Interviewer: The target is the type II nicking enzyme V.NaeI (vsr) from Lentzea aerocolonigenes: MSDKSSRAAARARAHASGTYPAPLNAGRSRNMQANRRSGTKPEAALRSALFKLGYRYRKDFLLRLGDGVKVKPDIVFTARKVAVFIDGCFWHVCPDHGRQPTTNEWYWSPKLRRNVERDRTVNQSLTNAGWRVLRVWEHEELQDAVAAVVDTLHHLEHGFDTSAED

The starting nanobody, numbered sequentially along its chain, is: DVQLVESGGGLVQAGGSLRLSCAASGFTFSEAYMYWGRQAPGKGREWVSDISYSGGSTYYASSVKGRFTISRDNAKNTLYLQMNNLKPEDTALYYCVKDTFHMQSGEIDVWGQGTQVTVSS

Structure prediction before any mutation:
């Protein structure tokens, strides 16, 4: 309870913009994949951290969007319309760890391109449907990912409340 | 089970046209990226063209761009490839393929049985 009060006060200073947050810099810290102690998947670690902070969300919740787009974000805040994805570096071709395939390039190069294009399409469709989208790389520090989610939620509370202070 | 049944192949002279069709079942067609692959005799497989869920995004191998047009009819669960100005090097077994999008490694796209296209000079 006291954590929520302290964090609510901190959120009152945050500015909500409704735009995508900038990707975190993967070169600054150890990633969530490297921080596993017991084989915990990155999405499970982020979910657990948010739950301990008092946040409640849906996991693996199917969103059906217009134009036939369908997606299961790793974390969904349905009332606040926030969708969080944790992107694997290989499958989503992250700037730091994405790799051009050297075997079966005829298969993998188009497939990785489709994955990246699908991410962009999903982001746009979610945004058009009024969702705030947050994508974090699996290589990012857990604390940075938590902060990004909390900041995103805080900005929406300020926007709805209109009483946010600078 | 996913099933992909190609048709519309055949023998055609260079400069001619063919339209390939792929009837899809066993999955929600309108939720899948689809593509065409091909394999010429004695050669490896090649990606030809892909199309997004709605048809809003299309891509082509440089060897077919400007000559081939991929399309889909989500109401009929059917994928198409219109092939114009065919060349002998287009001779191949053409495959309809369902893209499999998973966050987990190891999943492979699903291929149909193929339809033969033979282009004579």

Designer: All structures and binding effects here are computed predictions, not measurements.

Interviewer: What's the verdict on D to T at position 109, in the binder's CDR3?

Designer: Unfavourable, with far weaker predicted binding. D109 forms salt bridges with target K111 and R114, and rests against target Y107 with a backbone hydrogen bond. With threonine, no reliable pose emerges, plausibly because those basic residues lose a negative partner. The starting design remains our template, the best so far.

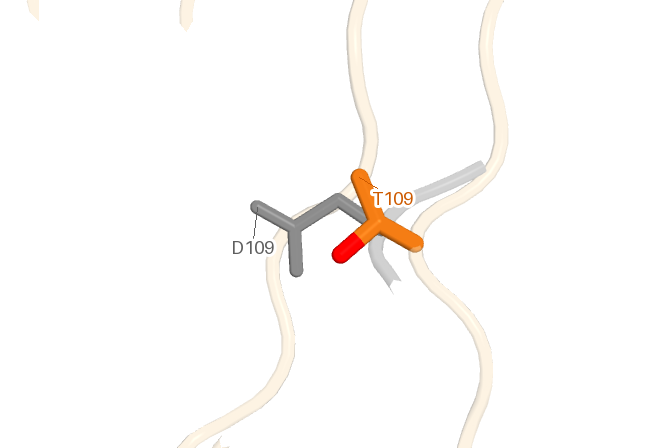
D to T at position 109, with the old side chain gray and the new orange; target residues, blue in close-ups, are too distant to appear. Only one of the repeated predictions is pictured each time, with dashes for its possible hydrogen bonds; a bond that most other predictions lack is treated as absent in the text.

Interviewer: What happens to affinity when F to G at position 101 is introduced into CDR3?

Designer: Predicted affinity holds steady, so the template stays. F101 lies against target H92, N115 and R118, whereas glycine only grazes the surface. New contacts from binder Y53 and M103 may offset the missing ring.

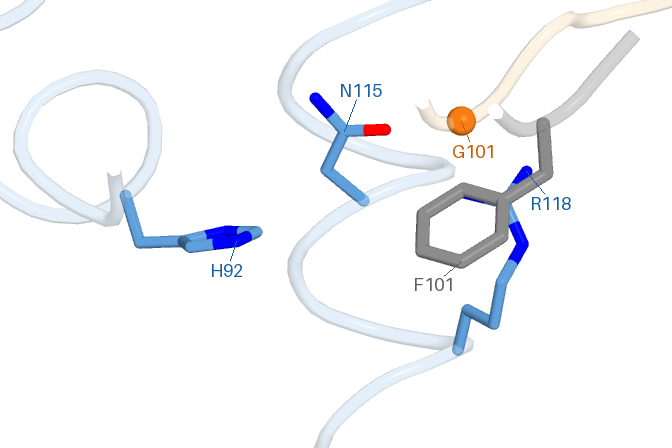
F to G at position 101, with target H92, N115 and R118.

Interviewer: Is F to Y at position 101 likely to strengthen binding?

Designer: Yes, it is predicted to. The pose shifts, and the ring keeps target N115 and R118 while trading H92 for D119 and V122. It also hydrogen-bonds to D119, which suggests the added hydroxyl suits this partly polar patch. Y101 joins the template.

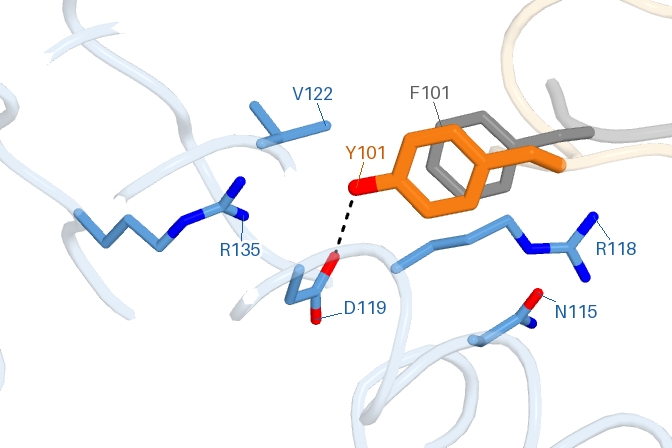
F to Y at position 101, with target N115, R118, D119, V122 and R135.

Interviewer: What's the verdict on E to Y at position 31, in CDR1?

Designer: Unfavourable: modelled binding weakens. In the template, E31 makes salt bridges with target R64 and K70. Tyrosine touches target G68 and K70 in a shifted pose, but its neutral ring probably cannot make up for the lost charge pairs. E31 stays.

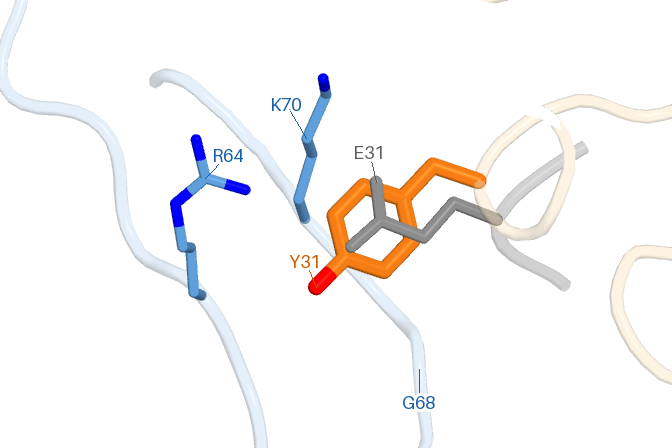
E to Y at position 31, with target R64, G68 and K70.

Interviewer: What happens to affinity with two CDR3 mutations, Q to T at position 104 and G to Y at position 106?

Designer: Computed affinity hardly moves. The old residues have little contact with the target. T104 reaches target R36 and I86, while Y106 settles against L24, N25, R28 and W91. Meanwhile, binder Y101 loses target N115 and binder I108 loses target Y20, so gains and losses may cancel. Neither mutation is kept.

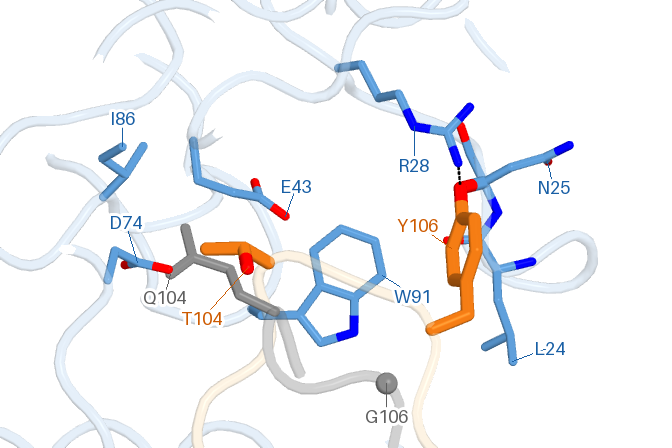
Q to T at position 104 and G to Y at position 106, with target residues including L24, N25, R28, I86 and W91.

Interviewer: Are D to W at position 99 and G to V at position 106 likely to strengthen binding?

Designer: No, this CDR3 pair is predicted to weaken it greatly, leaving no dependable pose. D99 forms salt bridges with target K111, R114 and R118, while G106 only brushes R7 and R11. Replacing the acid with a bulky ring is the likelier cause, though this step doesn't separate the two. The template stands.

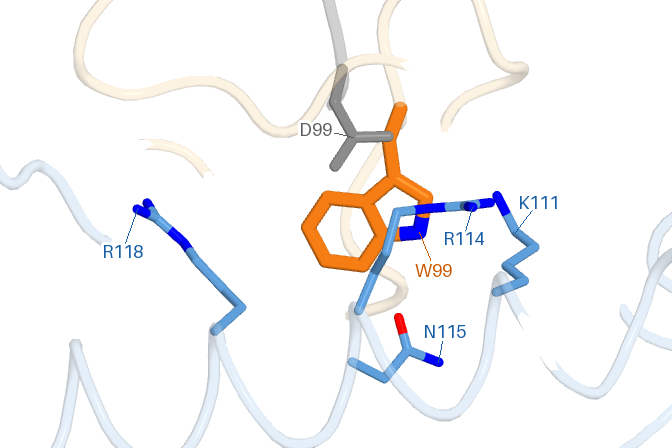
D to W at position 99, with target K111, R114, N115 and R118.

Interviewer: What's the verdict on M to D at position 103 with Q to S at position 104?

Designer: Favourable: predicted binding improves. Neither old CDR3 residue holds a steady contact. Now D103 sits against target V71 and K72, and both new residues hydrogen-bond to the K72 backbone. Binder Y101 also gains target V71 and R135. Short polar side chains may let the loop approach that backbone, but neither mutation can be credited alone. Both enter the template.

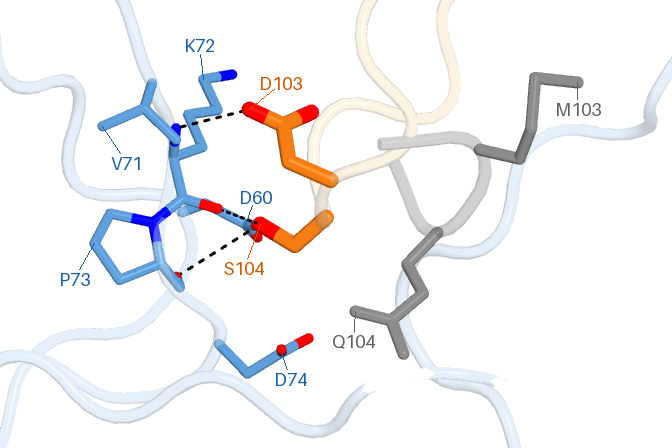
M to D at position 103 and Q to S at position 104, with target residues including V71, K72, P73 and D74.

Interviewer: What happens to affinity with E to D at position 31?

Designer: Predicted affinity falls sharply. In this template, E31 touches target R64, G68 and K70, with a salt bridge to R64. The shorter aspartate pairs only with K70, the pose shifts, and binder Y53 loses target G68 and V69. Both replacements at 31 lose R64, so reach seems to matter alongside charge. E31 is retained.

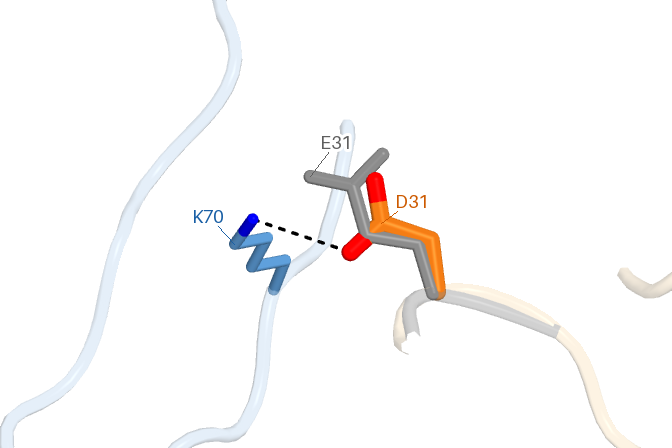
E to D at position 31, with target K70.

Interviewer: Is Y to V at position 33, in CDR1, likely to strengthen binding?

Designer: No, it is expected to weaken it. Y33 lies against target R114 and R118 and hydrogen-bonds to E117. Valine keeps only R118, and binder D99 loses its salt bridge to that arginine. Valine is probably too small to span this stretch of helix, and it has no hydroxyl. Y33 stays.

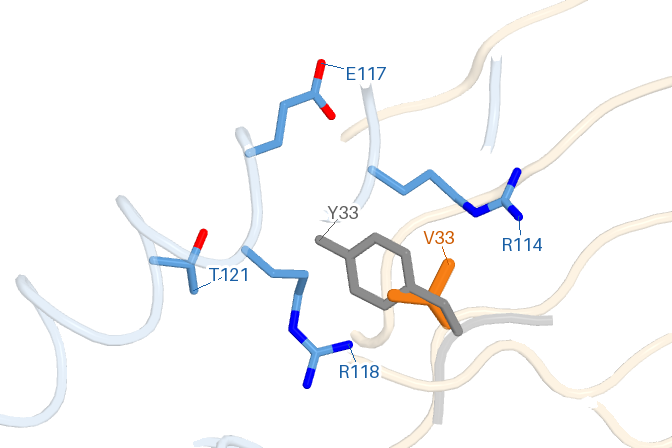
Y to V at position 33, with target R114, E117, R118 and T121.

Interviewer: What's the verdict on A to Y at position 32, next door?

Designer: Favourable, with stronger modelled binding. Alanine has no lasting contact, while tyrosine rests against target K70 and hydrogen-bonds to it. Lysine's hydrocarbon stem and charged tip plausibly suit a ring bearing a hydroxyl. Binder S105 and I108 also pick up target R7 and A10, respectively. Y32 is carried forward.

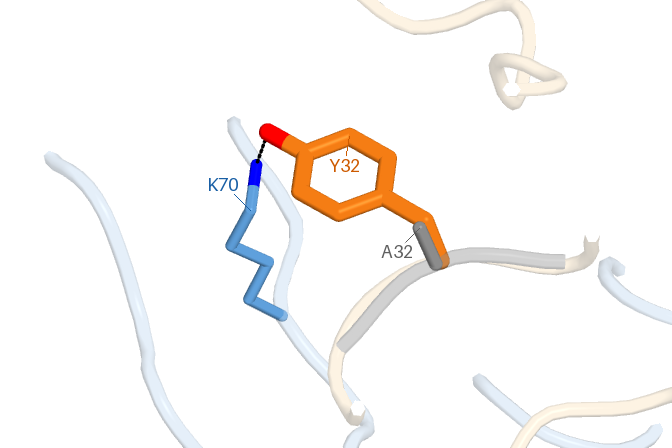
A to Y at position 32, with target K70.

Interviewer: What happens to affinity when T to Y at position 100 is introduced into CDR3?

Designer: Computed affinity falls. T100 hydrogen-bonds to target K111 through both backbone and side chain. Tyrosine reaches target W91 but keeps only the backbone bond, and neighbouring binder Y101 loses target V71, H92 and R135. The lost bond and disturbed neighbour may outweigh the new packing. The template keeps T100.

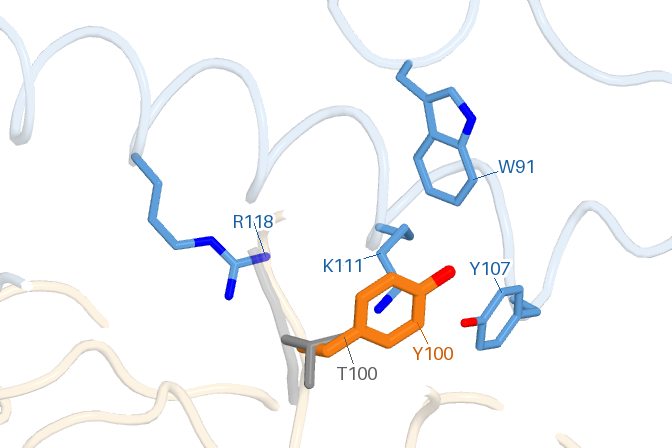
T to Y at position 100, with target W91, Y107, K111 and R118.

Interviewer: Is Y to E at position 59, in CDR2, likely to strengthen binding?

Designer: No, the prediction is neutral. Both residues touch target R113, but glutamate replaces a hydrogen bond to target E117 with a nearby like charge. Binder Y33 and S57 lose their bonds to E117 too. That looks costly, so the contacts don't explain the result. The template is unchanged.

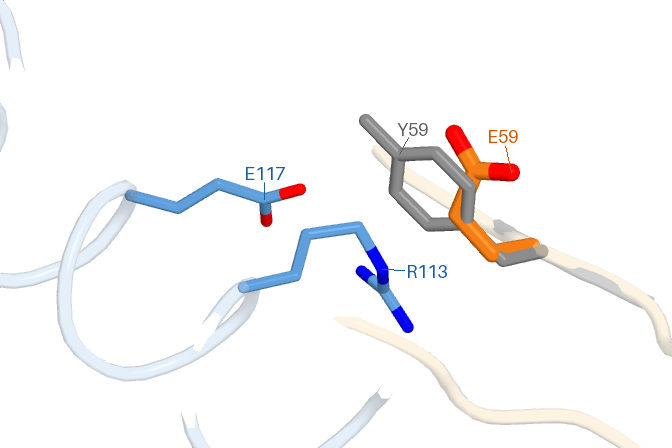
Y to E at position 59, with target R113 and E117.

Interviewer: What's the verdict on D to K at position 99?

Designer: Strongly unfavourable: predicted binding is far weaker, and the binder finds no convincing pose. Aspartate pairs with target K111, R114 and R118, which would presumably repel lysine. Both steps that remove D99 fare very badly, pointing to a need for its negative charge. D99 stays.

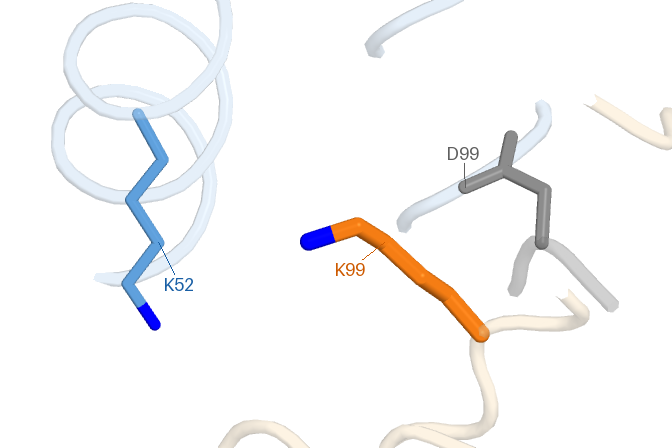
D to K at position 99, with target K52.

Interviewer: What happens to affinity with T to A at position 100 and I to W at position 108, both in CDR3?

Designer: Modelled affinity falls. Alanine, like tyrosine earlier, loses the side-chain hydrogen bond to target K111. Binder I108 nestles against target A10, R11 and Y20, whereas the tryptophan leaves that patch for the target's own W108. Either mutation could be responsible, and neither is kept.

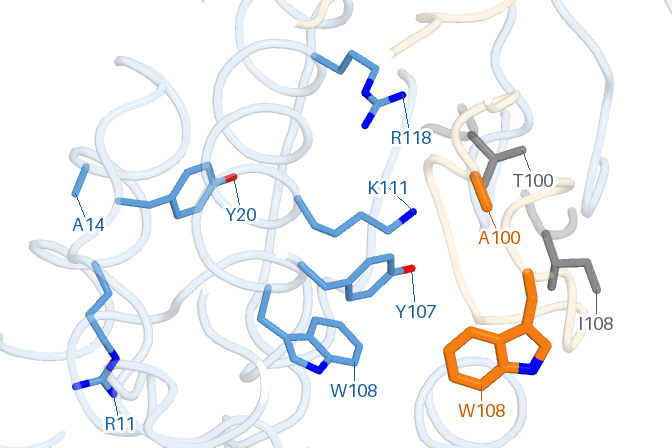
T to A at position 100 and I to W at position 108, with target residues including R11, Y20, W108 and K111.

Interviewer: Which design comes out best overall?

Designer: The template carrying Y32, Y101, D103 and S104. It has a confidently modelled interface and is predicted to bind far better than the start: DVQLVESGGGLVQAGGSLRLSCAASGFTFSEYYMYWGRQAPGKGREWVSDISYSGGSTYYASSVKGRFTISRDNAKNTLYLQMNNLKPEDTALYYCVKDTYHDSSGEIDVWGQGTQVTVSS

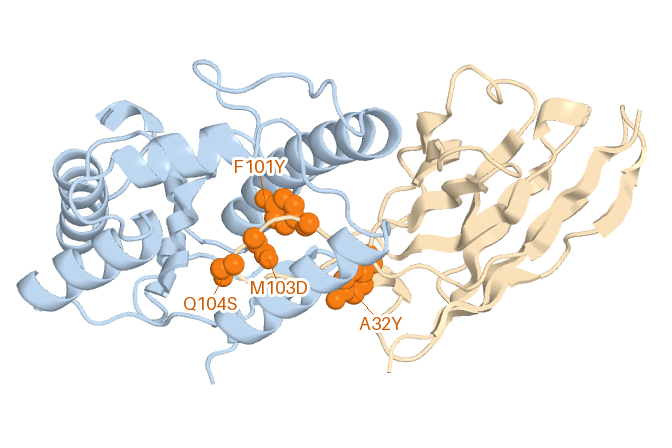
The whole final complex, with the target pale blue, the binder pale orange and side chains that differ from the start as orange spheres.

Interviewer: What does this target want from a binder?

Designer: The predictions favour acids facing the target's basic helix, especially binder D99 against K111, R114 and R118, and binder D109 against K111. They also favour a long acid at 31 to reach target R64, and a small hydroxyl at 100 for target K111. Tyrosines suit 32, 33 and 101, where each combines packing with hydrogen bonding, and the short polar pair at 103 and 104 suits the backbone of target K72. Binder D50 pairs with target R113 and R114, and framework R45, W47 and W111 add packing, though no step varies them.

The predictions argue against removing the acids at 99 or 109, shortening or neutralising E31, shrinking Y33, or replacing T100 with a bulky ring. Extra contacts alone, like those of Y106, need not improve predicted binding.